# Nanobody substitutions against the ThiamineS protein of Staphylothermus

The nanobody covered a surface of the Staphylothermus ThiamineS protein made of strands and adjoining loops, where a hydrophobic patch lay among charged and polar side chains. All structures and binding effects described here, however plausible, were computed rather than measured.

Target sequence: MIKVMILPDRKTLIVDKKSIKAKKLLDLLGIDDPDSVALVINDRVIDLDREGENMIKERDKVLMIRQAIGG

Starting nanobody: QVQLVESGGGLVQTGGSLRLSCAASGRTSSIILTGWFRQAPGKEREFVSSINGLGGGTFYANSVKGRFTISRDNAKNTVYLQMNSLKAEDTAVYYCAAYSLGGKTNDDDWAYNYWGQGTQVTVSS

Computed backbone of the complex, before any changes:
Amino acid sequence: MIKVMILPDRKTLIVDKKSIKAKKLLDLLGIDDPDSVALVINDRVIDLDREGENMIKERDKVLMIRQAIGG
Amino acid sequence: QVQLVESGGGLVQTGGSLRLSCAASGRTSSIILTGWFRQAPGKEREFVSSINGLGGGTFYANSVKGRFTISRDNAKNTVYLQMNSLKAEDTAVYYCAAYSLGGKTNDDDWAYNYWGQGTQVTVSS
């Protein structure tokens, strides 16, 4: 199982998979706009345009941080 | 290494205002999220507000929307929580918390990895 922590409010979600692609994790969680979150895996911010095919595995530290759209 | 120090708590009447400060020191450039949490006697610690350092943005618990405003002074490495229209239910110890990239980790909470000591806010009628 893969554990995902949602920030800022510290909600934990469990994904019942041994591995999942980073971009598929967003789809699974119903995130339509990838700019609405920052994905941080093992203390590294993930660029989904370049790294969306990266596999997330059990025991990875996975954070999703809500973002304001814009910038 | 990040240290957070809250200030600005106190006793105030219903309808009053307070401004809390969270001063950060140390490796503050690694902080990407700063938030306020509060804990009332007999209750679990709950999220109040946060300010995002990556893509920007402020977030609020529903119970404080329209009354509380979070802001940041980057020159002072300080995050503020302006609390207006205070109610008795806002009485709590308020904690500043930060998520810092590459900061310390614990097994139970690998998100907010630095916490202040808390500041008491008491709202009386």
């Amino acid at each position: 199982m893969i554990k995902v922590m949602i920030l800022p409010d510290r909600k934990t979600l469990i994904v019942d998979k041994k591995s999942i692609k980073a971009k598929k994790l967003l789809d699974l969680l119903g995130i339509d706009d990838p700019d609405s979150v920052a994905l941080v895996i093992n203390d590294r911010v993930i660029d989904l345009d370049r790294e969306g095919e990266n596999m997330i595995k059990e025991r990875d530290k996975v954070l999703m941080i809500r973002q304001a759209i814009g910038g | 290494q990040v240290q957070l120090v809250e200030s600005g708590g106190g006793l105030v009447q219903t309808g009053g205002s307070l401004r809390l400060s969270c001063a950060a020191s140390g490796r503050t450039s690694s902080i990407i999220l700063t938030g306020w949490f509060r804990q009332a006697p007999g209750k679990e610690r709950e999220f109040v507000s946060s300010i995002n350092g990556l893509g920007g943005g402020t977030f609020y618990a529903n119970s404080v929307k329209g009354r509380f405003t979070i802001s940041r002074d980057n020159a002072k490495n300080t995050v503020y929580l302006q609390m207006n229209s205070l109610k008795a239910e806002d009485t709590a110890v308020y904690y500043c918390a930060a998520y810092s990239l590459g900061g310390k980790t614990n097994d139970d909470d690998w998100a907010y990895n630095y916490w202040g000591q808390g500041t008491q806010v008491t709202v009386s009628s």

Residues are numbered sequentially along each chain, not by an antibody scheme. Each round made one substitution in the binder and compared the result with the reference, the best design up to that point.

Round 1. Changing tyrosine 99 to glutamine in CDR3 was predicted to render the binder far less potent than the reference, here the starting design. Tyr99 had hydrogen-bonded to target Asp43 and lain against Leu63 and Ile65. The variant had no reliable pose, so its contacts could not be read, but a flexible amide may have been a poor replacement for a ring.

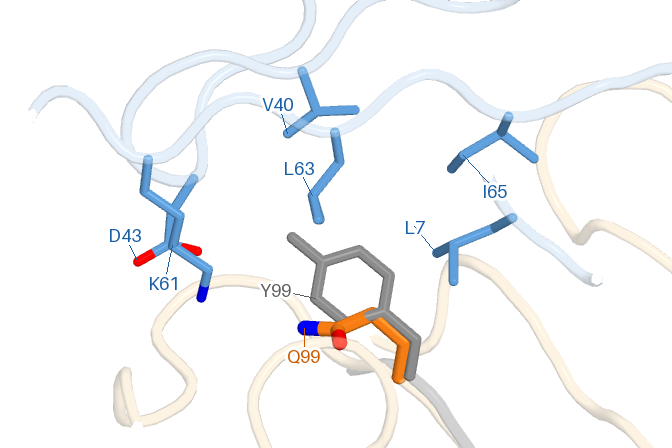
Tyrosine 99 to glutamine near target Asp43, Leu63 and Ile65, with the old side chain gray, the new one orange and target residues blue. Here and below, any dashes link polar atoms that lie close in one sampled model; some don't hold up in repeat predictions, and the text doesn't count them.

Round 2. With leucine 33 changed to isoleucine in CDR1, predicted affinity rose, and this variant became the reference. Both side chains rested on target Leu7 and Pro8, while binder Ala111 lost contact with Leu7. Branching nearer the backbone may have suited this hydrophobic spot, although the contacts did not explain the gain.

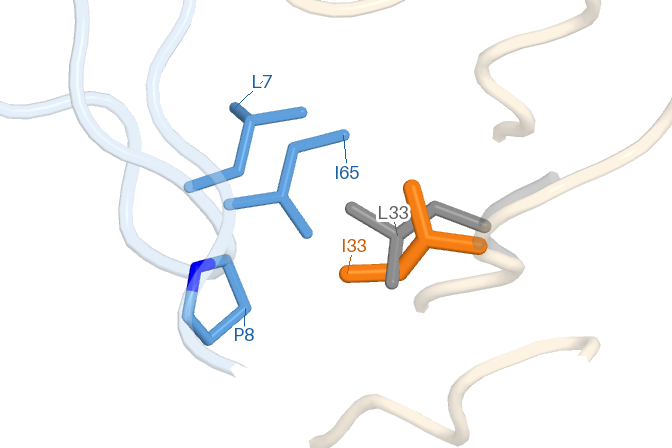
Leucine 33 to isoleucine, with target Leu7, Pro8 and Ile65.

Round 3. Benchmarked against the reference, serine 50 to glycine in CDR2 ranked higher for predicted binding and was carried forward. Ser50 had pressed against target Pro8, which glycine only grazed. Binder Gly56 gained a backbone-to-backbone hydrogen bond with target Ala68, while binder Ile32 and Leu101 left target Ile65 and Val45, respectively. Removing the side chain perhaps let CDR2 settle more comfortably.

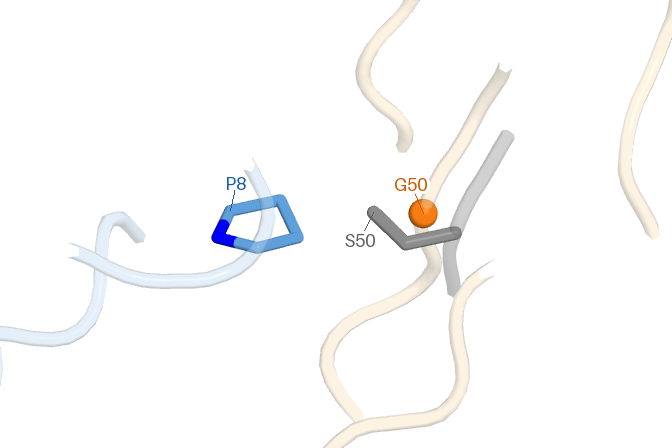
Serine 50 to glycine, with target Pro8.

Round 4. Changing phenylalanine 59 to isoleucine in CDR2 was expected to make the binder much less potent, so the reference stood. The ring had spanned target Pro8, Arg66 and Gln67. Isoleucine missed Gln67, suggesting that hydrophobicity without the ring's reach was insufficient. Binder Trp115 also lost contact with target Arg10.

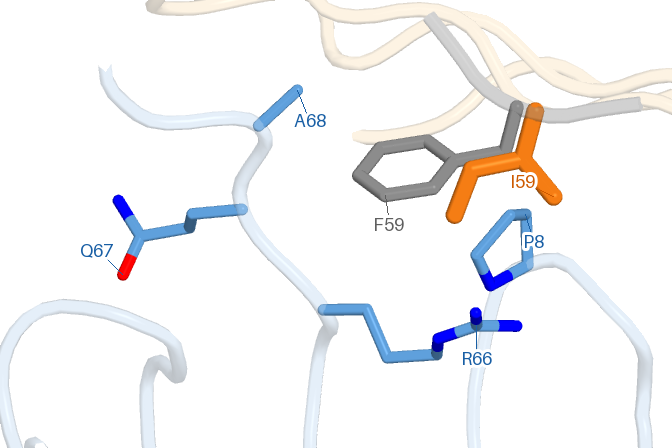
Phenylalanine 59 to isoleucine, with target Pro8, Arg66, Gln67 and Ala68.

Round 5. The affinity of the glycine 57 to arginine variant was predicted to sink far below the reference. In CDR2, Arg57 leaned on target Ala68, which glycine had only brushed. However, binder Gly56 lost its hydrogen bond to Ala68, and binder Phe59 left target Gln67. The bulky side chain probably disturbed a loop that bound through its backbone.

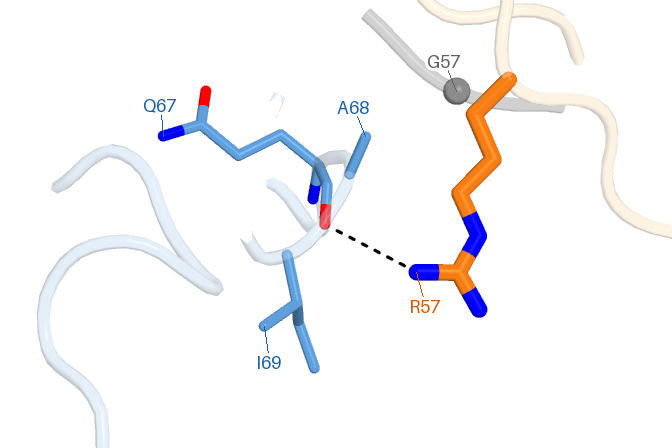
Glycine 57 to arginine, with target Gln67, Ala68 and Ile69.

Round 6. Tyrosine 112 to tryptophan in CDR3 ranked far below the reference for computed binding. Both rings lay against target Leu7, Pro8 and Arg10, but only tyrosine hydrogen-bonded to the Pro8 backbone. Bonds from binder Gly102 and Thr105 to target Asp43 and Lys61 also disappeared. The larger ring, lacking the hydroxyl, may have shifted CDR3.

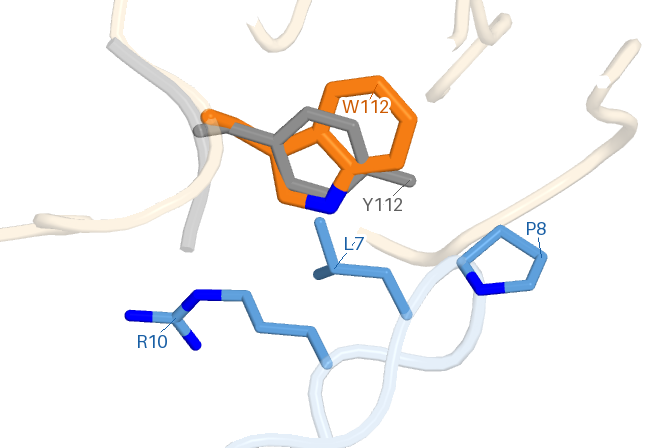
Tyrosine 112 to tryptophan, with target Leu7, Pro8 and Arg10.

Round 7. Changing threonine 34 to valine in CDR1 left the binder about equally potent in the prediction, and the reference was kept. Neither residue made lasting contact with the target, which probably explained why exchanging a hydroxyl for a methyl group mattered little.

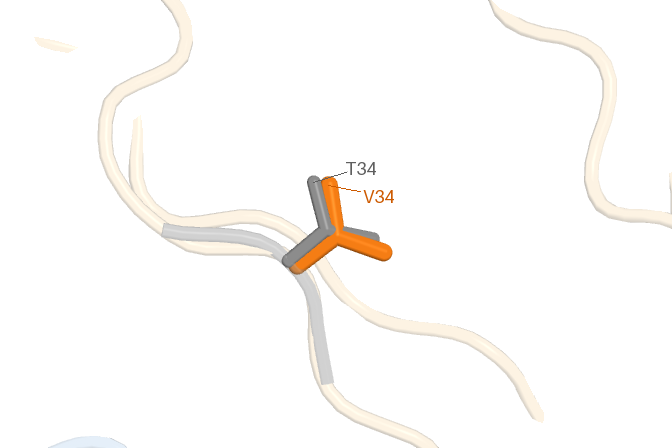
Threonine 34 to valine, with no target residue near enough to be drawn.

Round 8. For aspartate 109 to glutamate in CDR3, modelled affinity fell below the reference. Either acid formed a salt bridge with target Arg10. Binder Ala111 regained target Leu7, but binder Trp110 lost target Val62. Accommodating the longer side chain may have nudged its neighbors out of place.

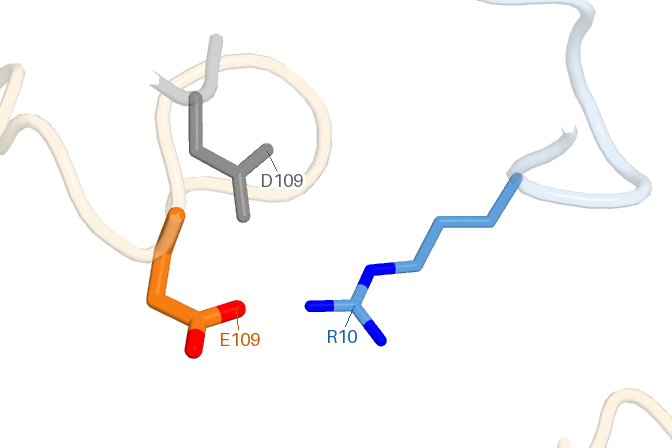
Aspartate 109 to glutamate, with target Arg10 and the old binder superimposed on the new pose.

Round 9. Compared with the reference, tyrosine 99 to histidine ranked higher for predicted binding and took its place. His99 kept the hydrogen bond to target Asp43 and the contact with Leu63, giving up Leu7 and Ile65. Binder Ile32 returned to Ile65. Taken with the glutamine result, this suggested that the site suited a ring able to donate a hydrogen bond, preferably a compact one.

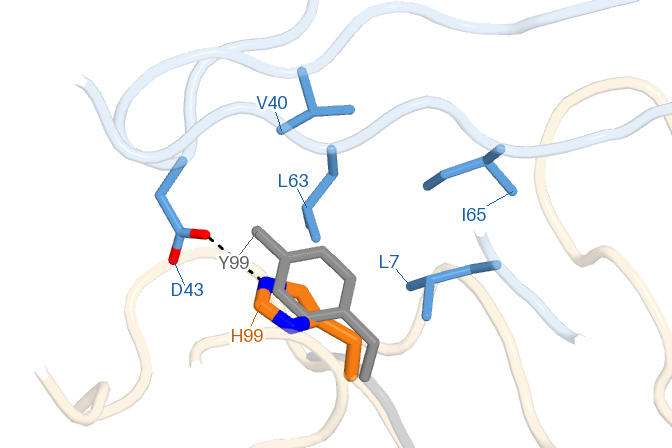
Tyrosine 99 to histidine, with target Leu7, Asp43, Leu63 and Ile65.

Round 10. Changing glycine 50 to asparagine was predicted to weaken binding greatly, and it was not kept. Asn50 made fuller contact with target Pro8, but binder Tyr112 no longer lay against that proline. Hydrogen bonds from binder Gly55 and His99 to target Gln67 and Asp43 were also lost. The added side chain apparently crowded the interface.

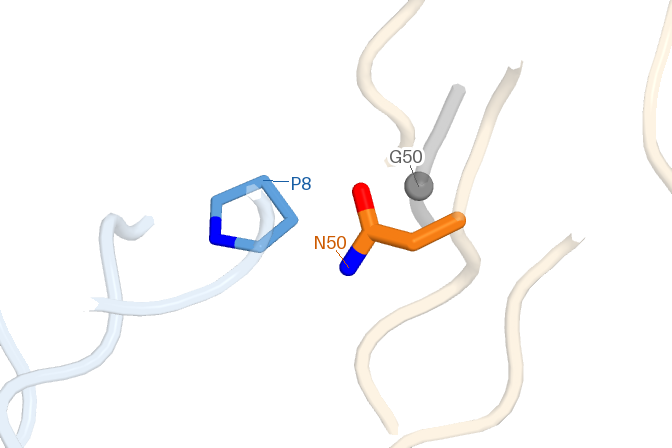
Glycine 50 to asparagine, with target Pro8.

Round 11. The expected affinity of the phenylalanine 59 to serine variant dropped below the reference. Serine scarcely reached target Pro8 and missed Arg66 and Gln67. The backbone hydrogen bonds from binder Gly55 and Gly56 to target Gln67 and Ala68 vanished too, suggesting that the ring had helped seat CDR2.

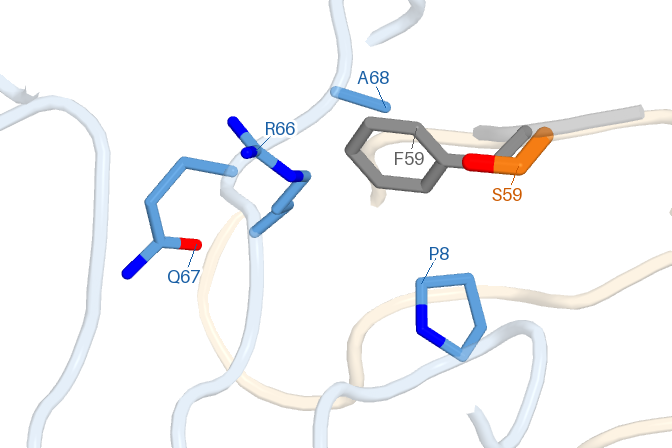
Phenylalanine 59 to serine, with target Pro8, Arg66, Gln67 and Ala68.

Round 12. Leucine 54 to isoleucine in CDR2 ranked about level with the reference for modelled binding and was not adopted. Leucine had skimmed target Ala38, Val45 and Gln67, whereas isoleucine settled on Ala38. This lightly engaged position seemed to tolerate either shape.

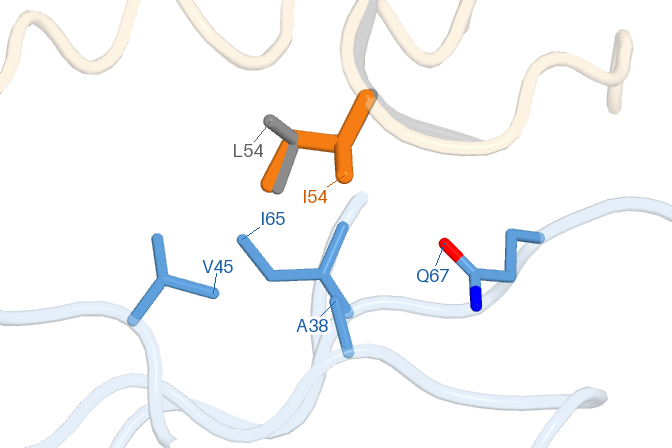
Leucine 54 to isoleucine, with target Ala38, Val45 and Gln67.

Round 13. Changing phenylalanine 59 to valine was computed to make the binder less potent than the reference. Like isoleucine, valine touched target Pro8 and Arg66 but fell short of Gln67. Binder Ile33 picked up target Leu7, which apparently did not compensate for the missing ring.

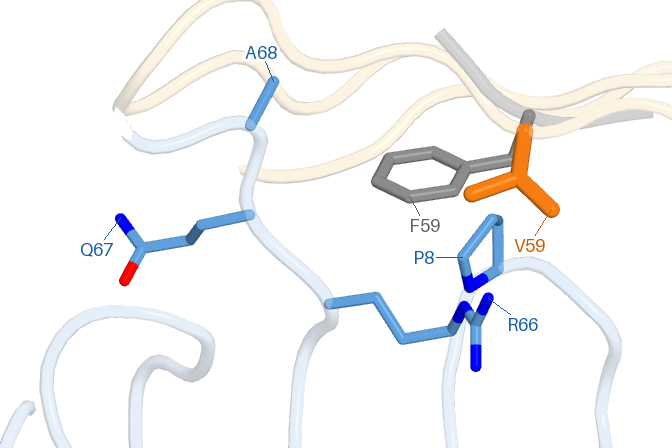
Phenylalanine 59 to valine, with target Pro8, Arg66, Gln67 and Ala68.

Round 14. With glycine 50 changed to leucine, predicted affinity sank far below the reference. Leu50 sat against target Pro8, while binder Ile33 and Tyr112 lost their hold on it and binder Ile32 left target Ile65. Since polar and hydrophobic side chains both fared worse than glycine, the constraint was probably space.

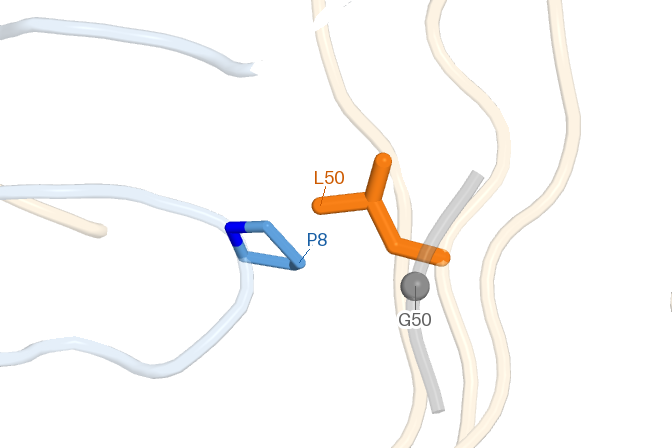
Glycine 50 to leucine, with target Pro8.

Round 15. Against the reference, phenylalanine 59 to proline ranked much lower for predicted binding. Proline touched only target Pro8, and binder Gly55 lost its hydrogen bond to target Gln67. Every replacement for Phe59 had given up contact with Gln67, although the contacts did not explain why proline and isoleucine cost more than serine and valine.

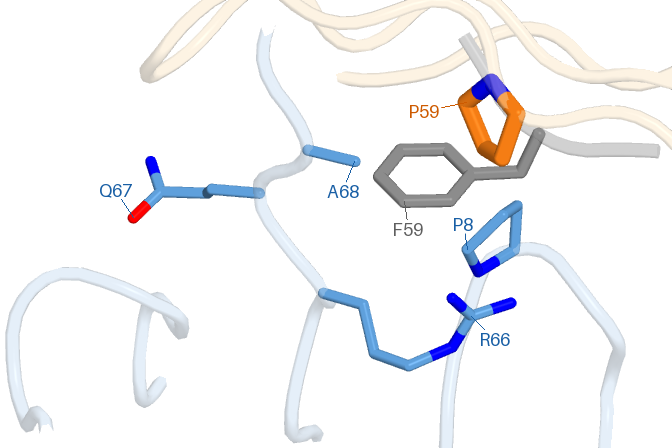
Phenylalanine 59 to proline, with target Pro8, Arg66, Gln67 and Ala68.

Round 16. Changing asparagine 52 to threonine in CDR2 was expected to lower potency, and the reference stood. Asn52 had hydrogen-bonded to the backbone of target Arg66, whereas threonine only grazed Ile65, Arg66 and Gln67. Binder Gly55 and Gly56 also lost their backbone bonds to the target, so the longer amide had probably anchored the loop.

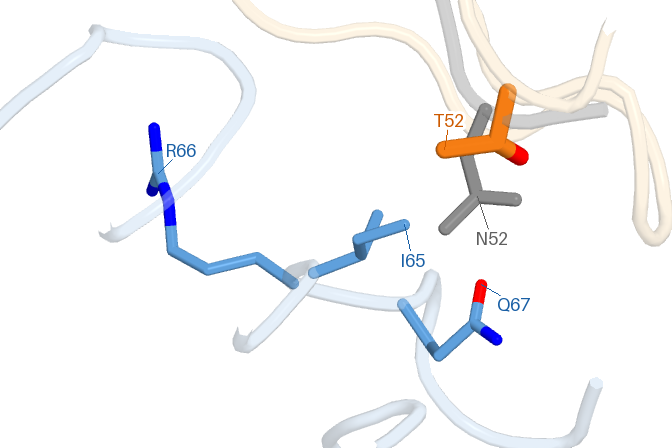
Asparagine 52 to threonine, with target Ile65, Arg66 and Gln67.

Round 17. The predicted affinity of the alanine 111 to serine variant stayed about level with the reference, which was retained. In CDR3, Ser111 kept alanine's contact with target Met5 and added a hydrogen bond to Arg10. The cost of stripping water from the hydroxyl may have offset that bond.

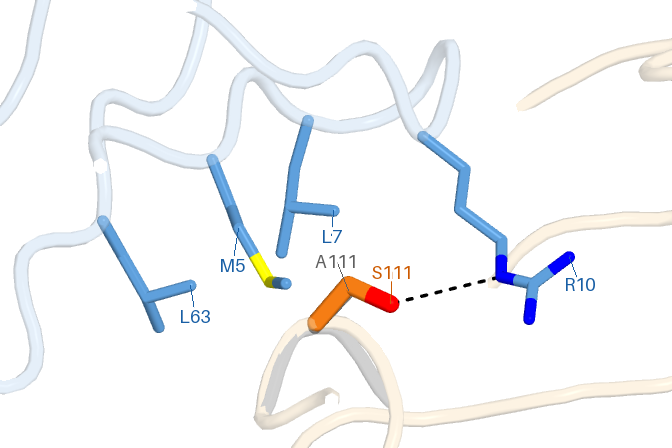
Alanine 111 to serine, with target Met5, Leu7, Arg10 and Leu63.

The best design came from round 9 and combined leucine 33 to isoleucine, serine 50 to glycine and tyrosine 99 to histidine. It ranked far above the starting design for predicted binding, with a confidently modelled interface.

Final nanobody: QVQLVESGGGLVQTGGSLRLSCAASGRTSSIIITGWFRQAPGKEREFVSGINGLGGGTFYANSVKGRFTISRDNAKNTVYLQMNSLKAEDTAVYYCAAHSLGGKTNDDDWAYNYWGQGTQVTVSS

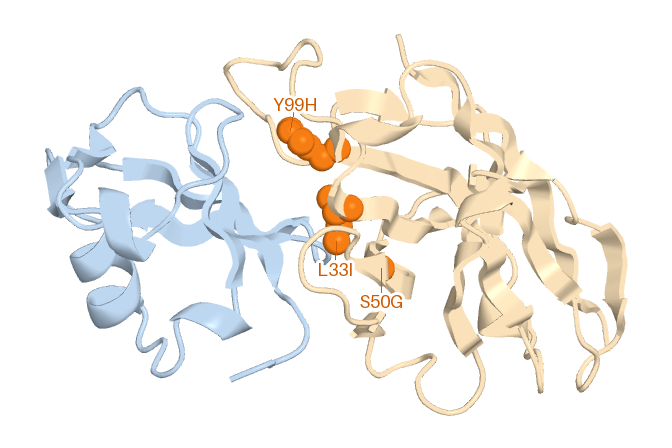
The whole final complex, with the target pale blue, the binder pale orange and side chains that differ from the start shown as orange spheres.

The predictions favored a close but uncrowded fit around target Pro8, with binder Ile33, Phe59 and Tyr112 against it and glycine at position 50 leaving room. Phenylalanine at 59 reached on to target Arg66 and Gln67, and tyrosine at 112 bonded to the Pro8 backbone. Along target Arg66 to Ala68, the models favored hydrogen bonds from binder Asn52 and the backbone of Gly55 and Gly56, with glycine kept at 57.

In CDR3, they favored a compact hydrogen-bonding ring at 99 facing target Asp43 and the shorter acid at 109 facing target Arg10. Binder Trp110 covered target Lys3, Met5, Lys61 and Leu63, but was never varied. Conservative substitutions at binder positions 34, 54 and 111 made little predicted difference. The changes to avoid, according to the predictions, were added bulk at 50, 57 or 112, a longer acid at 109, a shorter side chain at 52, and loss of the aromatic ring at 59 or 99.